# Tuning an antibody Fv against ribosomal protein uL23

The target is large ribosomal subunit protein uL23 from the DPANN group.

Target sequence: MEPYKVIKNPLSTEKAVRLMESENKLLFVVDQKAGKVEVKEAIEKLFSVKVVKVNILNDVKGRKKAYVKLSHETPAIDVATELGLM

Starting Fv, numbered sequentially along each chain: VH: EVQLVESGGGVVQPGRSLRLSCAASGFRFSLFAMHWVRQAPGKGLEWVAVILGGGTDTYYADSVKGRFTISRDNSKSTLYLQMNNLRAEDTAVYYCARDNGSLSSSGHFFGFVLDYWGQGTLVTVSS VL: QSVLTQPPSVSAAPGQKVTISCSGSSSNIGANVVSWYQQLPGTAPKLLIYDNSKRASGIPDRFSGSKSGTSATLGITGLQTGDEADYYCGTWDDSRLQAVFGGGTKLTVL

This is the structural model for those sequences.
């Protein structure tokens, strides 16, 4: 699956910003068929960043969300700022 | 300030090769997909190729597949286009452009948003 | 032949309104967002509209965009002579795995 089809859109809600600051995580909506491995690979292909961990959660509206923890060398806040999410 | 500066254009004979460079500054280069777009004299824009931020995923227009190779060196913030077996139809101004697909609210992260462009470099393929 | 179809030219008087159409298919405009680019004579293109209808930074609200089905439209009101340019629509095509542009539309302000 193409990296851009795995990762649908970033989220910059109040919760997403809190996770950037406190846990060095970015939050994305991802394809329904995507697992942790596919999400990690896709993010690393899209952005040239190191992903330490991915957790996946389906919300009540049927969206699949991925919590993507970056290595400490790559602050999630800096990535979000460069991409225009902040 | 974001800047993109192309170089490497010139006059070459058909069948020869040429390598274009695009020097990027003012942004974190490795976070963005980068494109080449060309424009033949008096003609419209033609998309050529894209490379994703990680440097391993590439896509090409049919007119250049097998002849052109897009690549990047993230440590030097530089985008490249290797053009082999050049033809008269490849004569164009070649632009590099940054894609900020994160600005898109589409159901896909890849929104095709070319928010900054270079000035272009002219490639002329002539006998 | 461009994958996306635009009229080759449009014209109107200063102060008037024009629309520029961009016709595609279900694999491109129907599936993905549309962006619009302005190219003033002798210059590189610049982004006008992204995400179908959002204006790029510094673009006045006289420029608007919309999308319906497999077609997109750029609208320009209050035409000024400085708006004379070539205008291009662009999007991603899922079936080709390629970006595609329209053939361009030359706007003349008479």

Every structure and outcome here is a computational prediction, with no lab measurement behind it.

## CDR-H2 and CDR-H3

When VH L52D, G54D and N100L are introduced in trial 1, the complex is predicted to be far weaker. In the starting design, VH L52 rests on target P3, VH G54 forms a backbone hydrogen bond with target K45, and VH N100 grazes target L83. The variant has no reliable pose. Pressing carboxylates against nonpolar surface and backbone carbonyls could be costly, but any of the three mutations may be responsible.

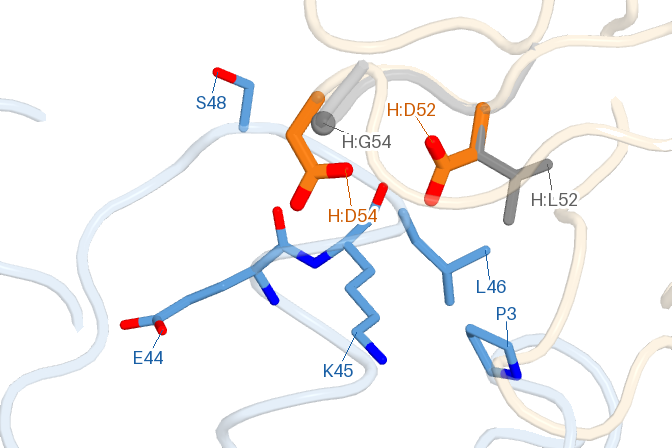
VH G54D and L52D laid onto the earlier pose near target P3, K45 and L46, with old side chains gray, new ones orange and target residues blue. Here and below, any dashes link polar atoms that lie close in one sampled model; the text goes by what most predictions agree on, which may be fewer bonds.

If trial 2's VH F27H, G107W and H108E go ahead, the starting design is predicted to remain the better binder. VH 27 stays at the fringe of target E82. The tryptophan spreads over target I7 to P10, where glycine only brushed K8, while the glutamate gives up the histidine's light contact with target Y4, K5 and K8. Next door, VH F109 loses its packing on target I7 and K8 and its backbone hydrogen bond to K8. The added bulk may displace a well-seated neighbor.

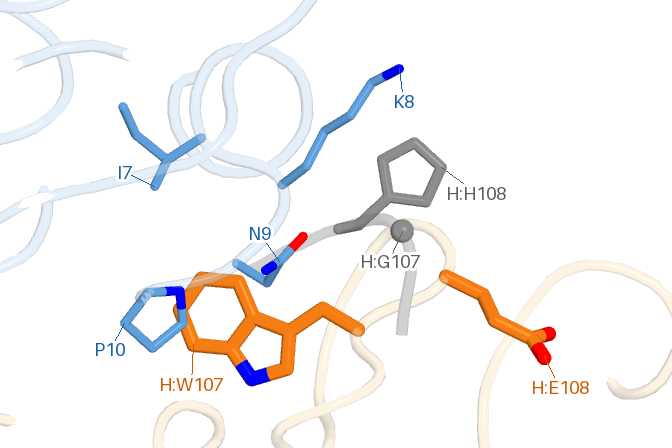
VH G107W and H108E beside target I7, K8, N9 and P10, with the old binder laid onto the new pose.

In trial 3, predicted affinity following VH S105T increases. The serine has no lasting contact, and the threonine only skims target N9. More happens nearby: VH N100 gains a hydrogen bond to the backbone of target L83, and VH L103 settles against target G84. A beta-branched side chain restricts the backbone, so it plausibly helps shape CDR-H3. This variant becomes the current lead.

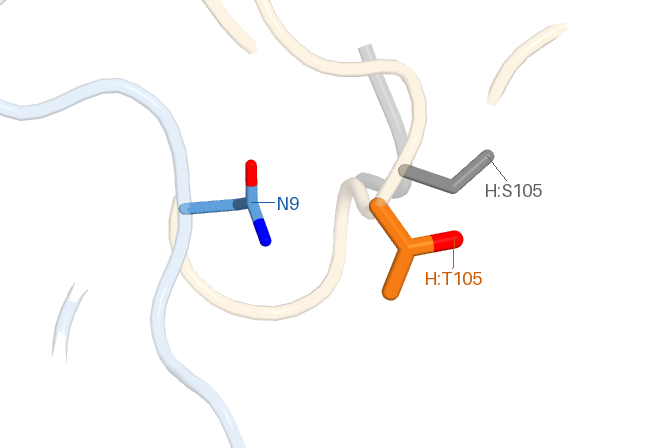
VH S105T next to target N9.

## CDR-H1, CDR-L3 and their neighbors

The trial 4 variant, VH R28F and S104P with VL D94E, is predicted to lose much of its affinity. In the current lead, VH R28 lies against target E82 and hydrogen-bonds to it through the backbone, VH S104 brushes target N9, and VL D94 forms a salt bridge with target K5. No dependable pose emerges. Removing a positive charge near E82, constraining CDR-H3 with proline and lengthening the acid could each contribute.

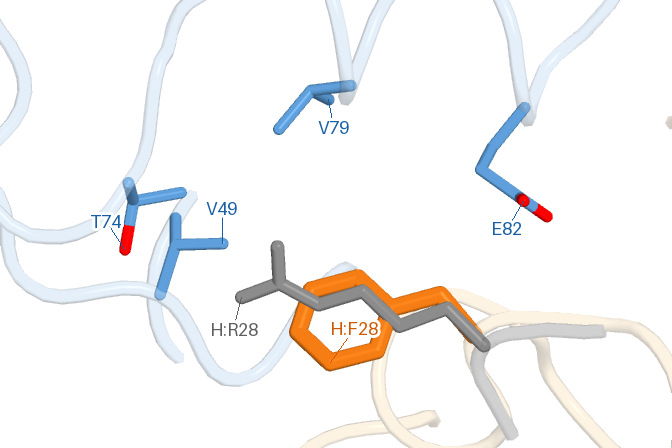
VH R28F laid onto the earlier pose, near target V79 and E82.

VH L31F, alone in trial 5, is expected to lower affinity sharply. Leucine sits against target F47, V79 and E82, and phenylalanine touches the same residues, while VH L103 comes off target G84. The contacts explain little of so large a drop. My guess is that this mostly hydrophobic patch fits a branched aliphatic side chain better than a bigger, flat ring.

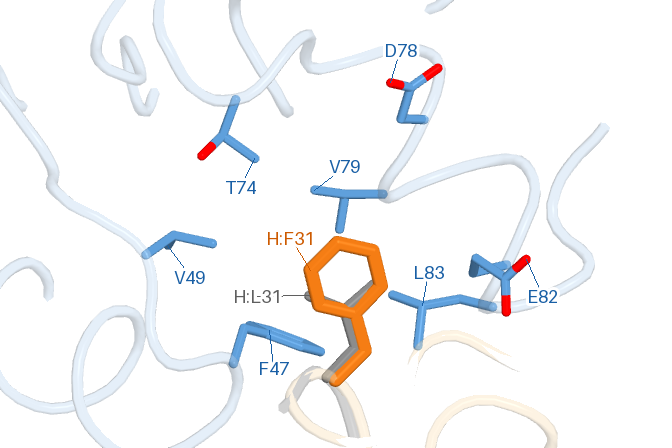
VH L31F among target F47, V79, E82 and L83.

For trial 6, VH R28H with VL D94W, the predicted effect on affinity is strongly detrimental, and the variant cannot be placed with confidence. Histidine is shorter than the arginine beside target E82 and is mostly neutral, and tryptophan cannot form a salt bridge with target K5. Both mutations remove a charge that complements the target, though their effects cannot be separated.

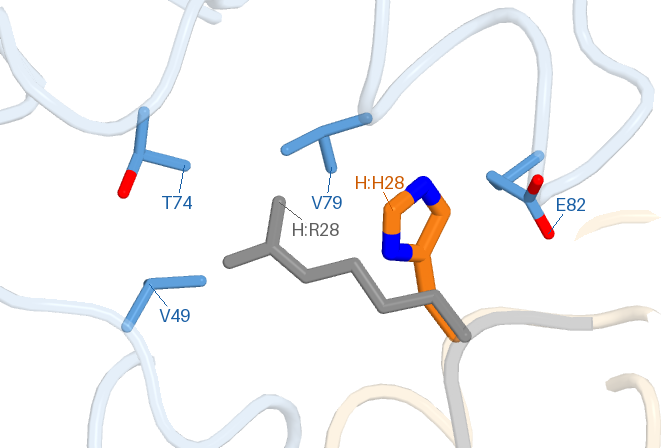
VH R28H laid onto the earlier pose, near target V79 and E82.

When VH F110H and VL L97F are introduced in trial 7, the modelled complex is weaker. VH 110, in CDR-H3, still lies against target Y4, but with a smaller, more polar ring. VL 97 trades a glancing contact with Y4 for packing on target E2. Histidine may be a poorer partner for the tyrosine, and phenylalanine does nothing to offset the glutamate's charge.

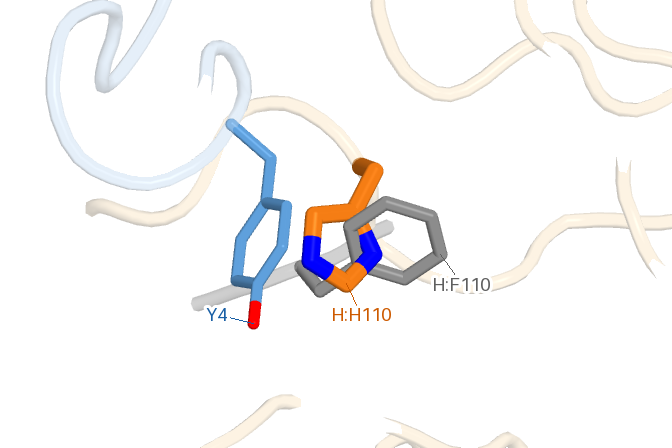
VH F110H against target Y4.

If trial 8's VH S30L, S102Y and F110Y go ahead, the current lead is predicted to stay the better binder by a wide margin. In the lead, VH S30 skims target L46, F47 and S48, VH S102 contacts target L83, and VH F110 meets target Y4. All three side chains grow and no credible pose results, so crowding is a reasonable suspicion.

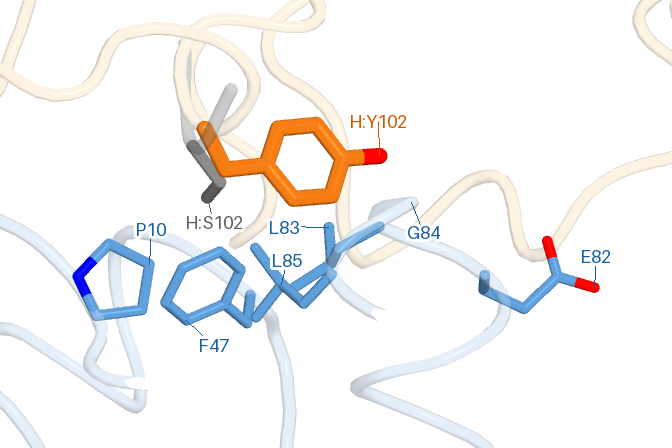
VH S102Y laid onto the earlier pose, near target P10, F47 and L83.

## CDR-H2 and the target helix around K45

In trial 9, predicted affinity following VH G53S decreases steeply. The glycine forms a backbone hydrogen bond with target L46. Serine bonds to the backbones of both target K45 and L46 and presses on target F47 and S48, so the contacts alone would suggest a gain. Perhaps the loop needs a backbone conformation that favors glycine, or sits too close to the helix end to take a side chain comfortably.

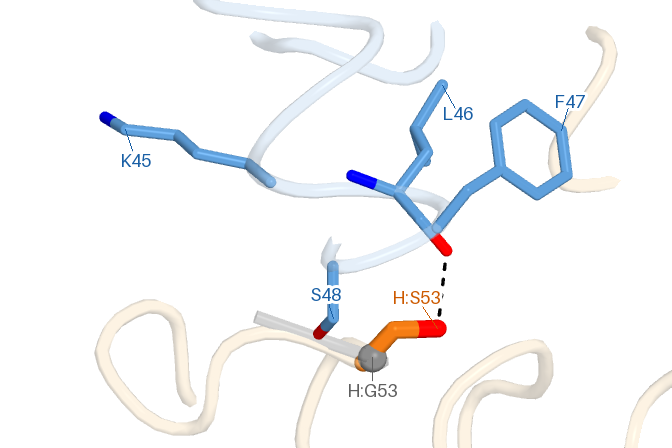
VH G53S beside target K45, L46, F47 and S48.

The trial 10 variant, VH L31F, L52W and G53S, is predicted to lose a great deal of affinity and has no trustworthy pose. L31F and G53S each fare badly alone, which could account for the result. We therefore learn little about tryptophan in place of the leucine on target P3.

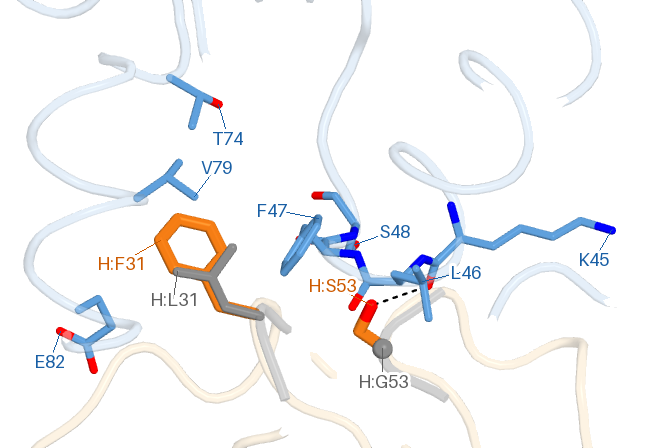
VH L31F and G53S with target K45 to S48, V79 and E82.

VH G54S with VL L97K, in trial 11, is expected to raise affinity. The serine keeps the glycine's backbone bond to target K45, adds a side-chain hydrogen bond to that residue's backbone, and nestles against target K45 and S48. Its neighbors engage too: VH L52 reaches target L46, and VH G53 bonds to the K45 backbone. The lysine swaps leucine's slight contact with target Y4 for a salt bridge to target E2.

A hydroxyl suits the exposed carbonyls at a helix end, which would repel the aspartate tried earlier, and lysine answers E2's charge as phenylalanine cannot. Either mutation or both may supply the gain, and both join the current lead.

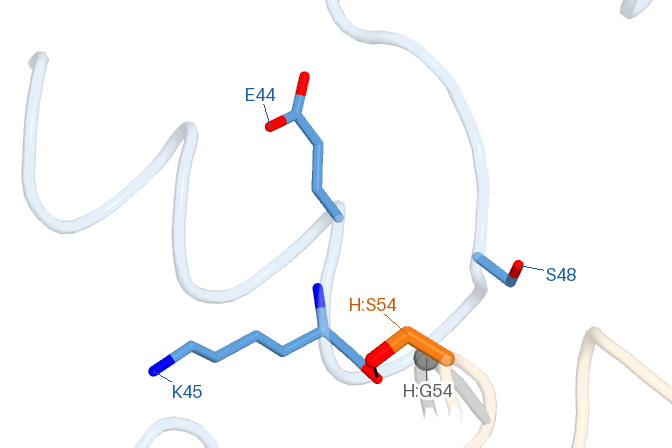
VH G54S beside target E44, K45 and S48.

For trial 12, VH R28V with G53Q, the predicted effect on affinity is severely detrimental, with no convincing pose. Valine removes the long cationic side chain beside target E82. Glutamine adds bulk where the glycine now bonds to the backbones of target K45 and L46. That fits the G53S result, although R28V may share the blame.

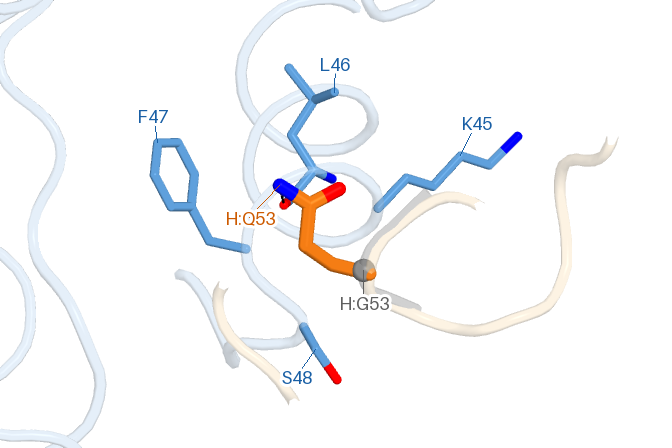
VH G53Q with target K45, L46, F47 and S48.

When VH T56W and T105E are introduced in trial 13, the complex is predicted to be much weaker. The threonines lightly touch target K45 and N9 respectively, and neither replacement holds a contact. VH L52 also leaves target L46, and VH D57 loses its packing and salt bridge with target K45. These peripheral positions may matter through loop shape, with the tryptophan possibly disturbing its CDR-H2 neighbors.

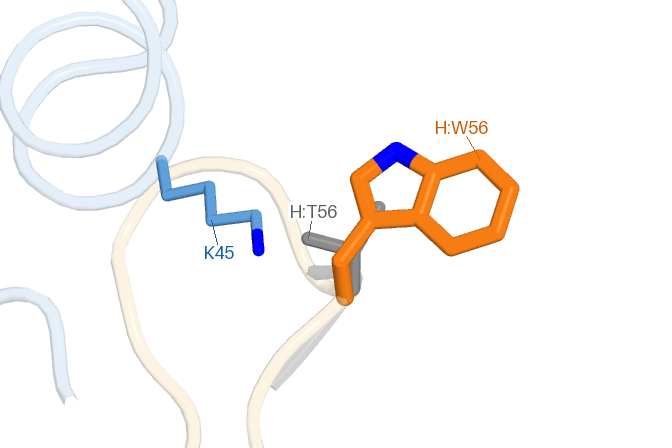
VH T56W near target K45.

## CDR-H3 and CDR-H1 around target F47

If trial 14's VH S102L and F110I go ahead, the current lead is predicted to outperform the variant by far. Leucine extends beyond the serine's contact with target L83 to reach target P10 and F47, but VH N100 loses its hydrogen bond to the L83 backbone. Isoleucine still meets target Y4, without an aromatic face. The leucine may wedge the loop away, or the missing ring may be the larger cost.

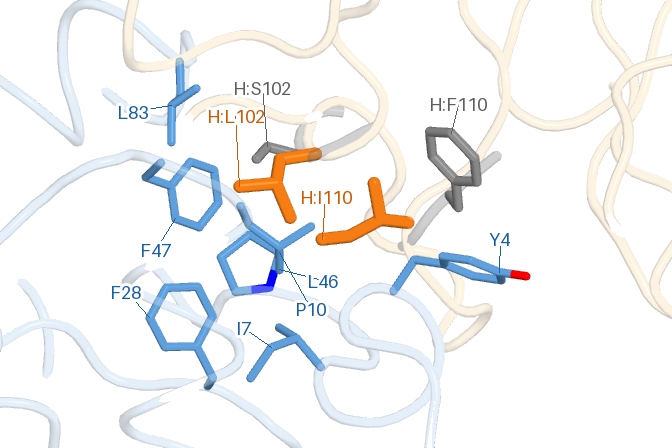
VH S102L and F110I with target Y4, P10, F47 and L83.

In trial 15, predicted affinity following VH S30Y and VL D94P decreases drastically, and the pose is unresolved. Tyrosine puts a large ring where serine just clears target L46, F47 and S48. Proline removes the acid paired with target K5 and constrains CDR-L3. Either could be enough.

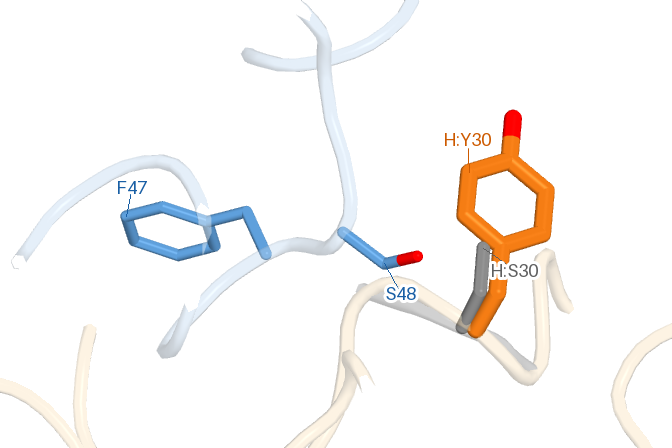
VH S30Y laid onto the earlier pose, beside target F47 and S48.

The trial 16 variant, VH S30G and S102A with VL N32Y, is predicted to gain affinity. Glycine keeps the serine's light contact with target L46 to S48, and alanine stays on target L83. In CDR-L1, the tyrosine just reaches target Y4 and K5, where asparagine had no steady contact. Framework residue VH N74 gains a hydrogen bond to target S48. Trimming VH 30 may let the framework approach, and alanine may suit the nonpolar L83 without crowding it, but no mutation is isolated here. All three are kept.

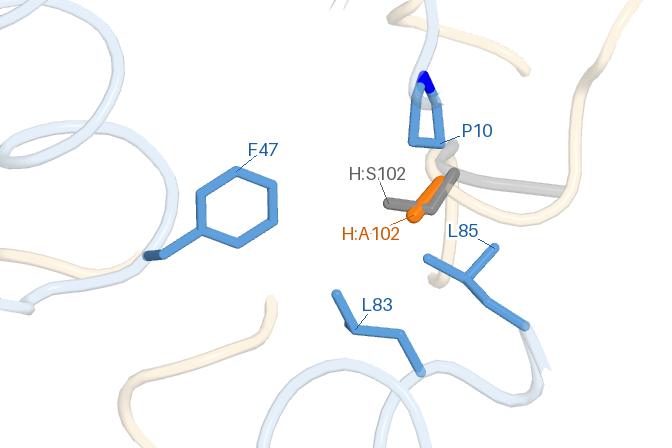
VH S102A among target P10, F47, L83 and L85.

## The interface as a whole

The best design carries VH S30G, G54S, S102A and S105T with VL N32Y and L97K. It has a confidently modelled interface and is predicted to bind far better than the starting Fv.

Final Fv: VH: EVQLVESGGGVVQPGRSLRLSCAASGFRFGLFAMHWVRQAPGKGLEWVAVILGSGTDTYYADSVKGRFTISRDNSKSTLYLQMNNLRAEDTAVYYCARDNGALSTSGHFFGFVLDYWGQGTLVTVSS VL: QSVLTQPPSVSAAPGQKVTISCSGSSSNIGAYVVSWYQQLPGTAPKLLIYDNSKRASGIPDRFSGSKSGTSATLGITGLQTGDEADYYCGTWDDSRKQAVFGGGTKLTVL

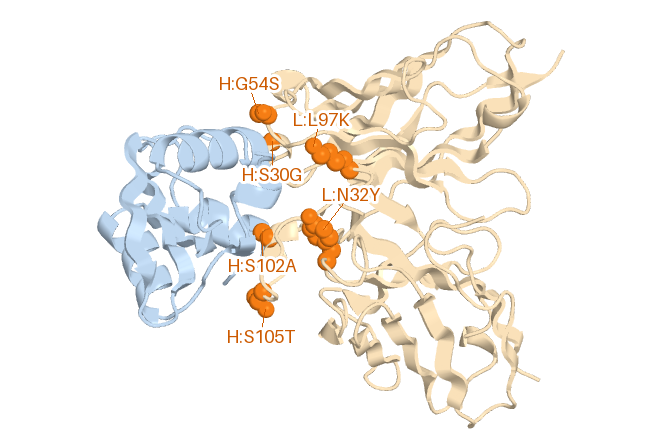
The final complex, with the target pale blue, the binder pale orange and side chains that differ from the start as orange spheres.

The predictions favor close-fitting hydrophobic side chains in the center: VH L31 on target F47 and V79, VH F32 on target L83, and VH F109 on target I7, L46 and F47, with its backbone bonded to target K8. Target Y4 is met by aromatics, namely VH Y59, VH F110 and VL W92.

Where the loops run close to the target, the predictions favor small residues: glycine at VH 53, serine at VH 54 and threonine at VH 105, and more tentatively glycine at VH 30 and alanine at VH 102. Around the edge, the best design matches charges, placing VH R28 by target E82, VH D57 with target K45, VL D94 with target K5 and VL K97 with target E2.

The clearest things to avoid are phenylalanine at VH 31 and even a small side chain at VH 53. Bulk at VH 30 or 102 and replacement of VH R28, VH F110 or VL D94 also look unfavorable, though these are only tested in combinations. Be wary of any larger side chain that gains contacts while its neighbors lose their hydrogen bonds to the target's backbone.